# Side-chain edits to a minibinder against a Bacilli protein-disulfide isomerase

A loop proline, flanked by lysine and arginine, marks this site on a protein-disulfide isomerase from Bacilli. Nearby helices add a surface rich in leucine and threonine.

Target sequence: MTNQIENTQLSFGQKDAPVKVEVFLNLTCPYCATFFGIAEDVLKDYLDNEQVEFIVKHYDKPREMLLNGTLINLFLDYENPSRVKEILKELFETQGQWDQLNNQEIKNVLAEKYQLKEEPQNTEISLNVTAEAIRRNVKMVPTVFINNKEYQYPTELSADELKAEIEAALTSKVV

Starting binder sequence: MKKELQEIYIEVMKALVKAQKSGDNFEENLQKELSRLLKKYISKVKDKKKLDDAVDIFAKQVKFEYELFKNPEEFF

Here is the predicted structure of the unmutated complex.
Amino acid sequence: MTNQIENTQLSFGQKDAPVKVEVFLNLTCPYCATFFGIAEDVLKDYLDNEQVEFIVKHYDKPREMLLNGTLINLFLDYENPSRVKEILKELFETQGQWDQLNNQEIKNVLAEKYQLKEEPQNTEISLNVTAEAIRRNVKMVPTVFINNKEYQYPTELSADELKAEIEAALTSKVV
Amino acid sequence: MKKELQEIYIEVMKALVKAQKSGDNFEENLQKELSRLLKKYISKVKDKKKLDDAVDIFAKQVKFEYELFKNPEEFF
Repeated sequence: MTNQIENTQLSFGQKDAPVKVEVFLNLTCPYCATFFGIAEDVLKDYLDNEQVEFIVKHYDKPREMLLNGTLINLFLDYENPSRVKEILKELFETQGQWDQLNNQEIKNVLAEKYQLKEEPQNTEISLNVTAEAIRRNVKMVPTVFINNKEYQYPTELSADELKAEIEAALTSKVV
Repeated sequence: MKKELQEIYIEVMKALVKAQKSGDNFEENLQKELSRLLKKYISKVKDKKKLDDAVDIFAKQVKFEYELFKNPEEFF
């Protein structure tokens, strides 16, 4: 479960950007929904200006309330990261509409609204994120890394702090 | 083969959730479920390397979640 799968991960902006913002998240997690919305707003200009690379890693922790997010992750089309980003945005914004659905109801939404199908290769993608999360001691979602410094949203990284930490990281890279 | 691996993955995830509800029997119950799943799928999975790699990750995940379970803090 190695490098080939990681090359299809959800990476946005420029790979050579001086600041890397990574988030381990799960679609069913309420704080993840809030963080994703804040990140989309805060990071837009940084991505457009090639100052930040934003990496999203769907962490399939085995918690009952997170299983619907895990099911959805098995249907995401990782070959099309831009479309996945749009779908993640919509799913996070409408989380309360689907987070209590059963498995078949989830599959119906994914097929009917998003024209998604089960992607067998996504198991390996999920397992690679899990292995990475374990290596990096990621205990919860959402967990954010800014150039390898770890933050727990929202206790350690408020919305205003996200922008401030990015600016601090950009200043350090100049030095 | 990826379809069979995904079926195993889904069943392991459900087993981990169920095992967490068992309290002190977490590790024993999970080992029983992993053994059952391996017996069910071993003849169906042609690429034994991919199965072995996945099993290694499952074993690490079991240990990681067990250590989190032993600590009283709840994590998502």

The 76-residue binder meets that proline, target Pro62, with helices 1 and 3, while its C-terminal tail hydrogen-bonds to the same loop. All structures and outcomes here are computed predictions, not measurements. Each candidate edits the reference, the best binder so far, and is compared with it.

## Val17Arg

Val17Arg makes predicted binding much weaker. In helix 1, the valine sits against target Pro62, Arg63, Glu64 and Leu67; with arginine, the binder cannot be placed reliably. A long cation probably fits poorly here, especially beside the target's own arginine.

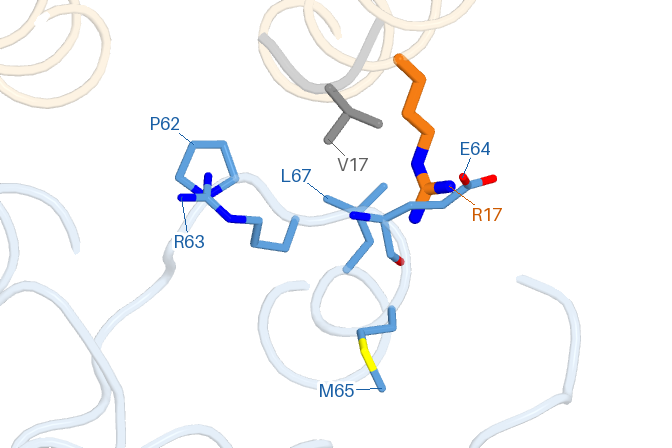
Val17Arg overlaid on the reference pose, with the old side chain gray, the new one orange, and target residues including Pro62, Arg63 and Leu67 blue. Dashes in these pictures mark polar contacts in a single prediction; some don't hold up in repeat predictions, and the text doesn't count them.

## Gln20Glu and Ala54Val

With Gln20Glu and Ala54Val, the candidate is predicted to bind worse. Binder position 20 trades hydrogen bonds to target Arg63 and the Pro62 backbone for an Arg63 salt bridge, while the valine gains packing against target Leu127. Glutamate cannot donate that backbone bond, a possible cost, though neither edit is isolated.

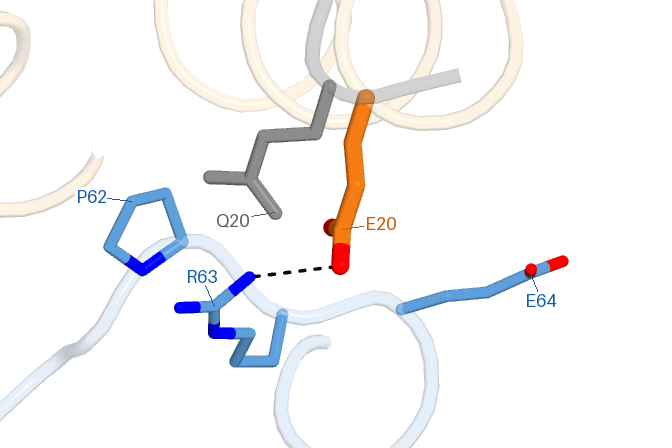
Gln20Glu beside target Pro62, Arg63 and Glu64.

## Tyr9Ala and Glu65Ile

The modelled interface deteriorates sharply with Tyr9Ala and Glu65Ile. In the reference, the tyrosine lies across target Thr70, Leu74, Thr123 and Leu127 and hydrogen-bonds to Ser126, while the glutamate pairs with target Lys61 and Arg63. No dependable pose emerges, and either edit could be responsible.

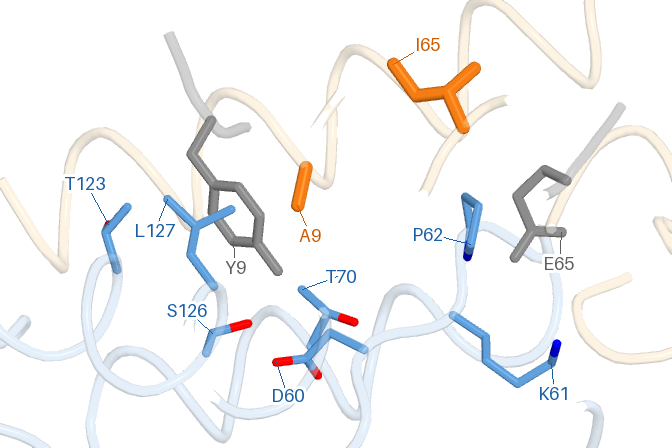
Tyr9Ala and Glu65Ile overlaid on the reference pose, near target Lys61, Thr70, Ser126 and Leu127.

## Phe64Lys and Phe76Tyr

Phe64Lys with Phe76Tyr is inferior by the score. In helix 3, packing against target Ile134, Asn137, Val138 and Lys139 gives way to hydrogen bonds with the first two. The tail tyrosine keeps its backbone bonds and reaches target Cys29, Pro30 and Leu66. Lost nonpolar contact at binder position 64 may outweigh those gains.

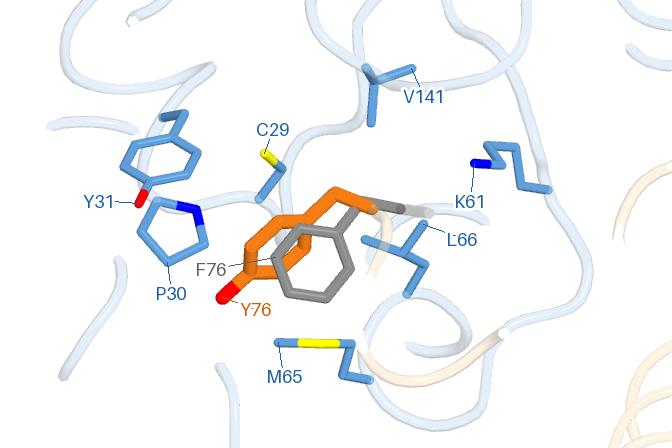
Phe76Tyr among target Cys29, Pro30, Leu66 and Val141.

## Tyr9Phe and Lys60Tyr

Predicted binding is weaker after Tyr9Phe and Lys60Tyr. Phenylalanine preserves the ring's packing but loses the hydrogen bond to target Ser126, and binder Gln20 releases target Arg63. Binder position 60 only grazes target Ile134 either way, making the missing hydroxyl the likelier cause.

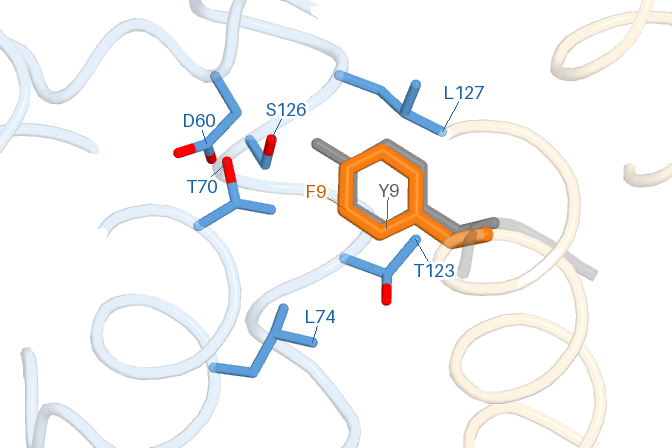
Tyr9Phe with target Thr70, Leu74, Ser126 and Leu127.

## Ala54Glu and Phe75Ala

The candidate carrying Ala54Glu and Phe75Ala is predicted to bind worse. The glutamate lies against target Leu127, and binder positions 75 and 20 both lose hydrogen bonds to target Arg63. Charge beside a leucine, a looser tail, or both could explain this.

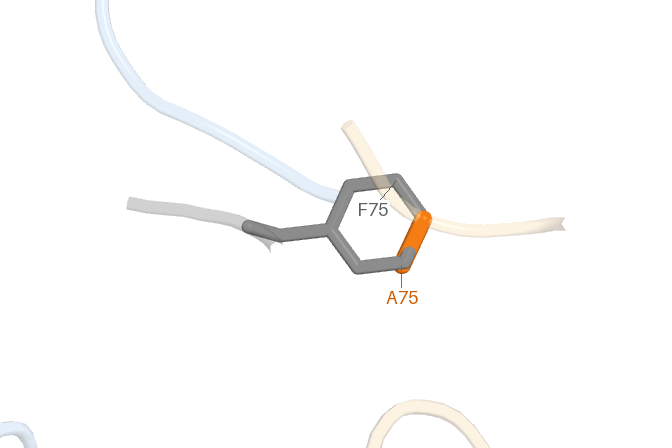
Phe75Ala, with the reference binder overlaid on the candidate's pose and no target residue near enough to draw.

## Leu5Gln and Glu65Val

Leu5Gln plus Glu65Val is far inferior by the score. The edits replace a leucine touching target Thr123 and the glutamate bridging target Lys61 and Arg63, leaving the pose uncertain. Lost hydrophobic contact or valine's low helix propensity may contribute.

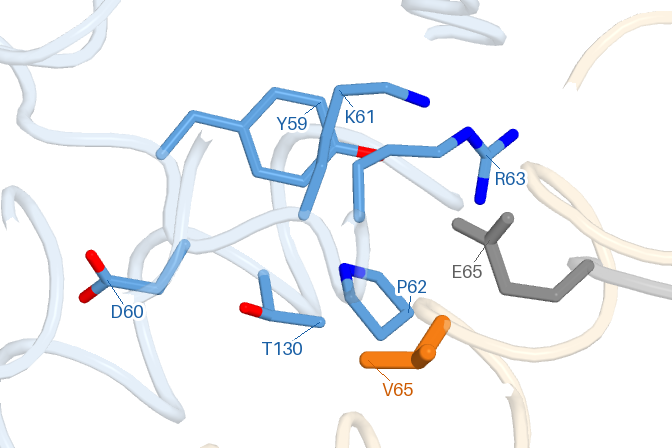
Glu65Val overlaid on the reference pose, near target Lys61, Pro62 and Arg63.

## Gln6Lys

With Gln6Lys alone, predicted binding is much weaker. This helix 1 glutamine hydrogen-bonds to target Thr123 and the backbone of Glu119 and Pro120. The lysine variant has no reliable placement, suggesting that this polar niche prefers an amide, which both donates and accepts hydrogen bonds.

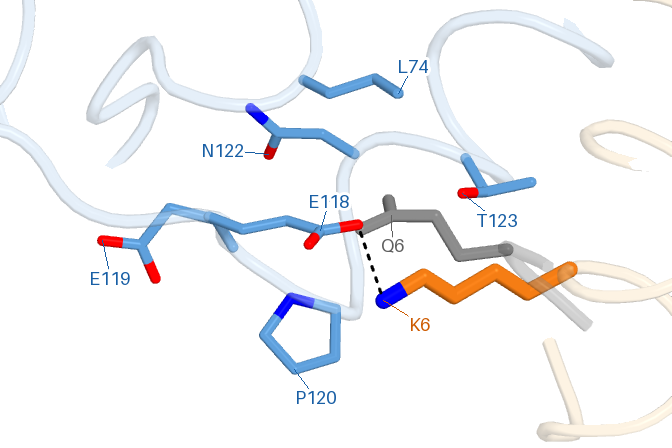
Gln6Lys beside target Glu118, Glu119, Pro120 and Thr123.

## Gln61Tyr and Phe76Ser

Under Gln61Tyr and Phe76Ser, the modelled interface deteriorates. The tyrosine keeps contact with target Thr130 and adds Pro62, but the terminal residue loses its packing against target Met65 and its backbone bonds to Lys61 and Val141. A large ring may help seat the tail.

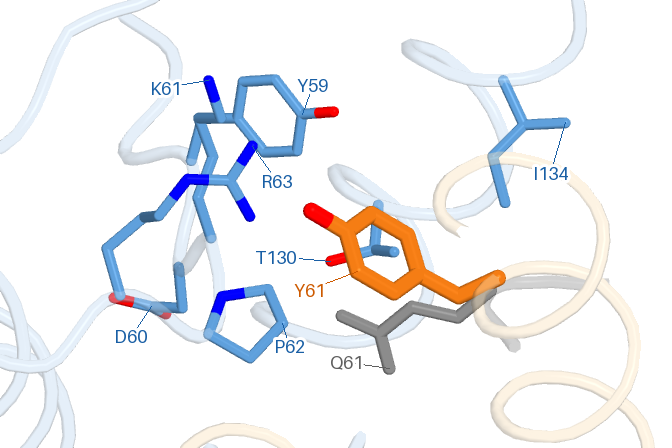
Gln61Tyr near target Tyr59, Pro62 and Thr130.

## Gln6Asn and Phe76Tyr

Gln6Asn with Phe76Tyr is predicted to bind better and becomes the reference. The shorter amide exchanges glutamine's hydrogen bonds for one to target Glu118 and still touches Pro120. The tyrosine only brushes target Arg63 and Met140, without the earlier backbone bonds. These sparser contacts do not explain the gain, and neither edit can be credited alone.

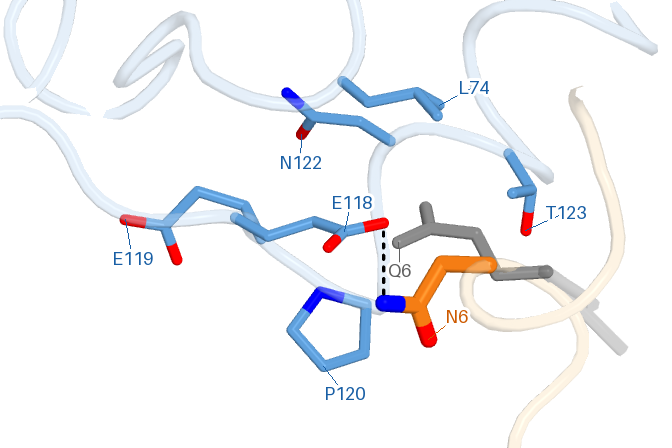
Gln6Asn beside target Glu118, Pro120 and Thr123.

## Ala54Gly

Ala54Gly weakens predicted binding. Both residues make only glancing contact with target Leu127, so the contacts offer no explanation. Glycine's flexibility may destabilize binder helix 3.

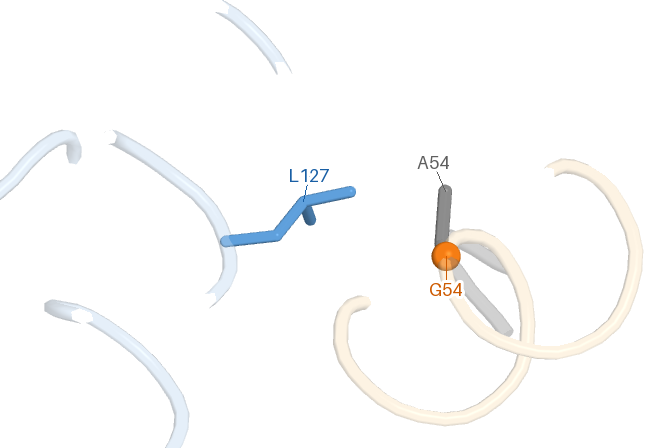
Ala54Gly opposite target Leu127.

## Lys60Met and Glu65Ala

Lys60Met with Glu65Ala is about level by the score, and the reference stays. The salt bridges to target Lys61 and Arg63 disappear, while the methionine and binder Phe64 gain contact with target Leu127. New packing may offset the loss, or the bridges may contribute little.

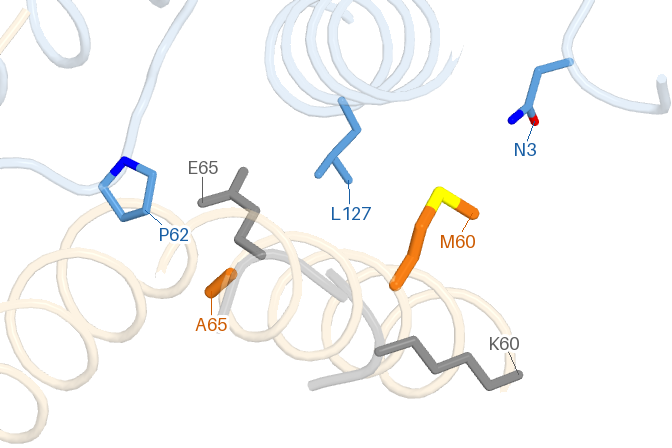
Lys60Met and Glu65Ala near target Asn3, Pro62 and Leu127, with the reference binder overlaid on the candidate's pose.

## Val17Ile

The modelled interface improves with Val17Ile, which is carried forward. Isoleucine retains valine's contacts with target Pro62, Arg63, Glu64 and Leu67, and binder Lys14 now also reaches that leucine. One extra carbon plausibly fills the space better, without arginine's length or charge.

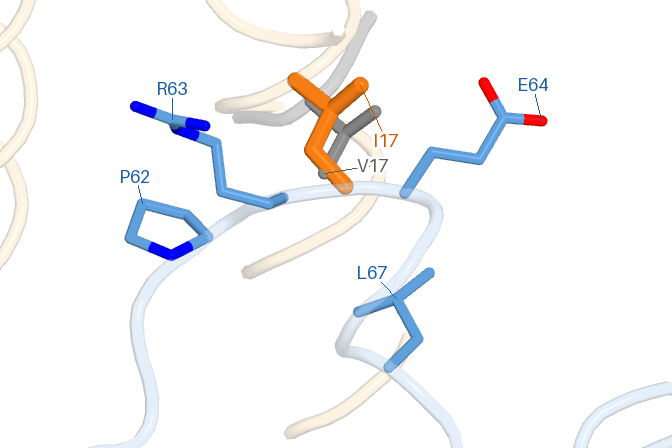
Val17Ile against target Pro62, Arg63, Glu64 and Leu67.

## Met13Leu

Met13Leu leaves predicted binding essentially unchanged and is not kept. The helix 1 methionine touches target Asp60 and Leu67, whereas leucine touches Pro62, Leu67 and Thr70. Either hydrophobic shape appears adequate.

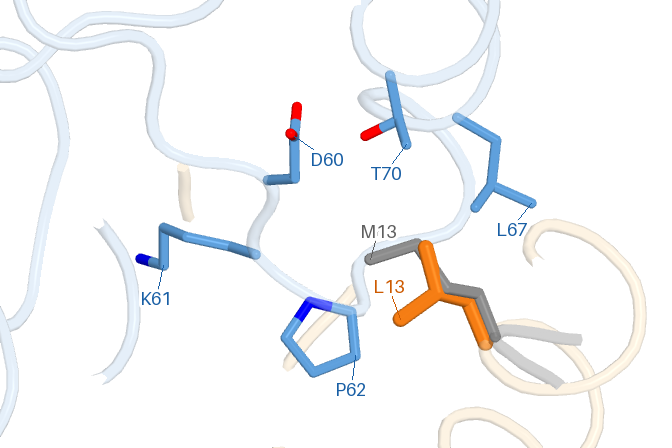
Met13Leu among target Asp60, Pro62, Leu67 and Thr70.

## Lys63Arg and Phe64Met

Lys63Arg with Phe64Met is superior by the score, and both enter the reference. Binder position 63 makes no lasting target contact before or after. Methionine keeps only target Ile134 of the ring's partners, but binder Ile57 gains target Ala131, and binder Phe58 gains target Pro62 and Thr130. A flexible nonpolar side chain may let helix 3 settle better, though the arginine could also contribute.

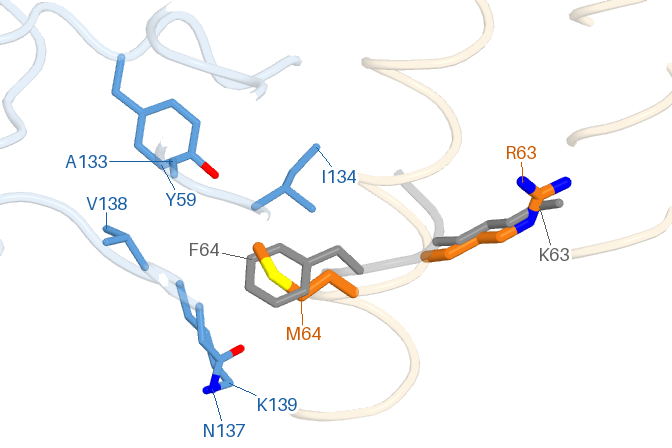
Lys63Arg and Phe64Met, with target Ile134, Asn137, Val138 and Lys139.

## Gln6Asn, Val17Ile, Lys63Arg, Phe64Met and Phe76Tyr together

The best design overall carries these edits and is predicted to bind far better than the starting binder. In its confidently modelled interface, binder Tyr76 rests against target Cys29, Pro30, Met65 and Leu66, with backbone bonds to Lys61 and Val141.

Final binder sequence: MKKELNEIYIEVMKALIKAQKSGDNFEENLQKELSRLLKKYISKVKDKKKLDDAVDIFAKQVRMEYELFKNPEEFY

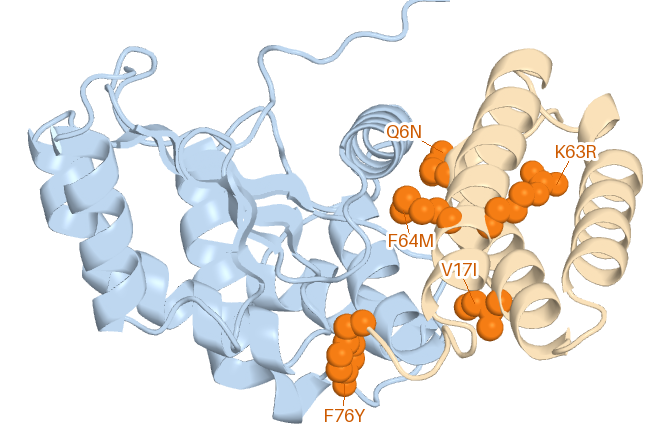
The final complex, with the target pale blue, the binder pale orange and the changed side chains as orange spheres.

## What this target wants from a binder

The predictions favor nonpolar packing around target Pro62, Leu67 and Leu127, edged with hydrogen bonds. On binder helix 1, that means isoleucine at 17, methionine or leucine at 13, an amide at 6, and probably tyrosine at 9 and glutamine at 20. On helix 3, Ile57 and Phe58 supply packing, though neither is varied, and alanine suits 54. Paired edits suggest a nonpolar residue at 64 and aromatic rings at 75 and 76.

The clearest things to avoid in the binder are arginine at 17, lysine at 6 and glycine at 54. The Glu65 salt bridges appear dispensable when Lys60Met accompanies alanine there, but isoleucine and valine at 65 remain suspect, each having been tried only alongside another edit.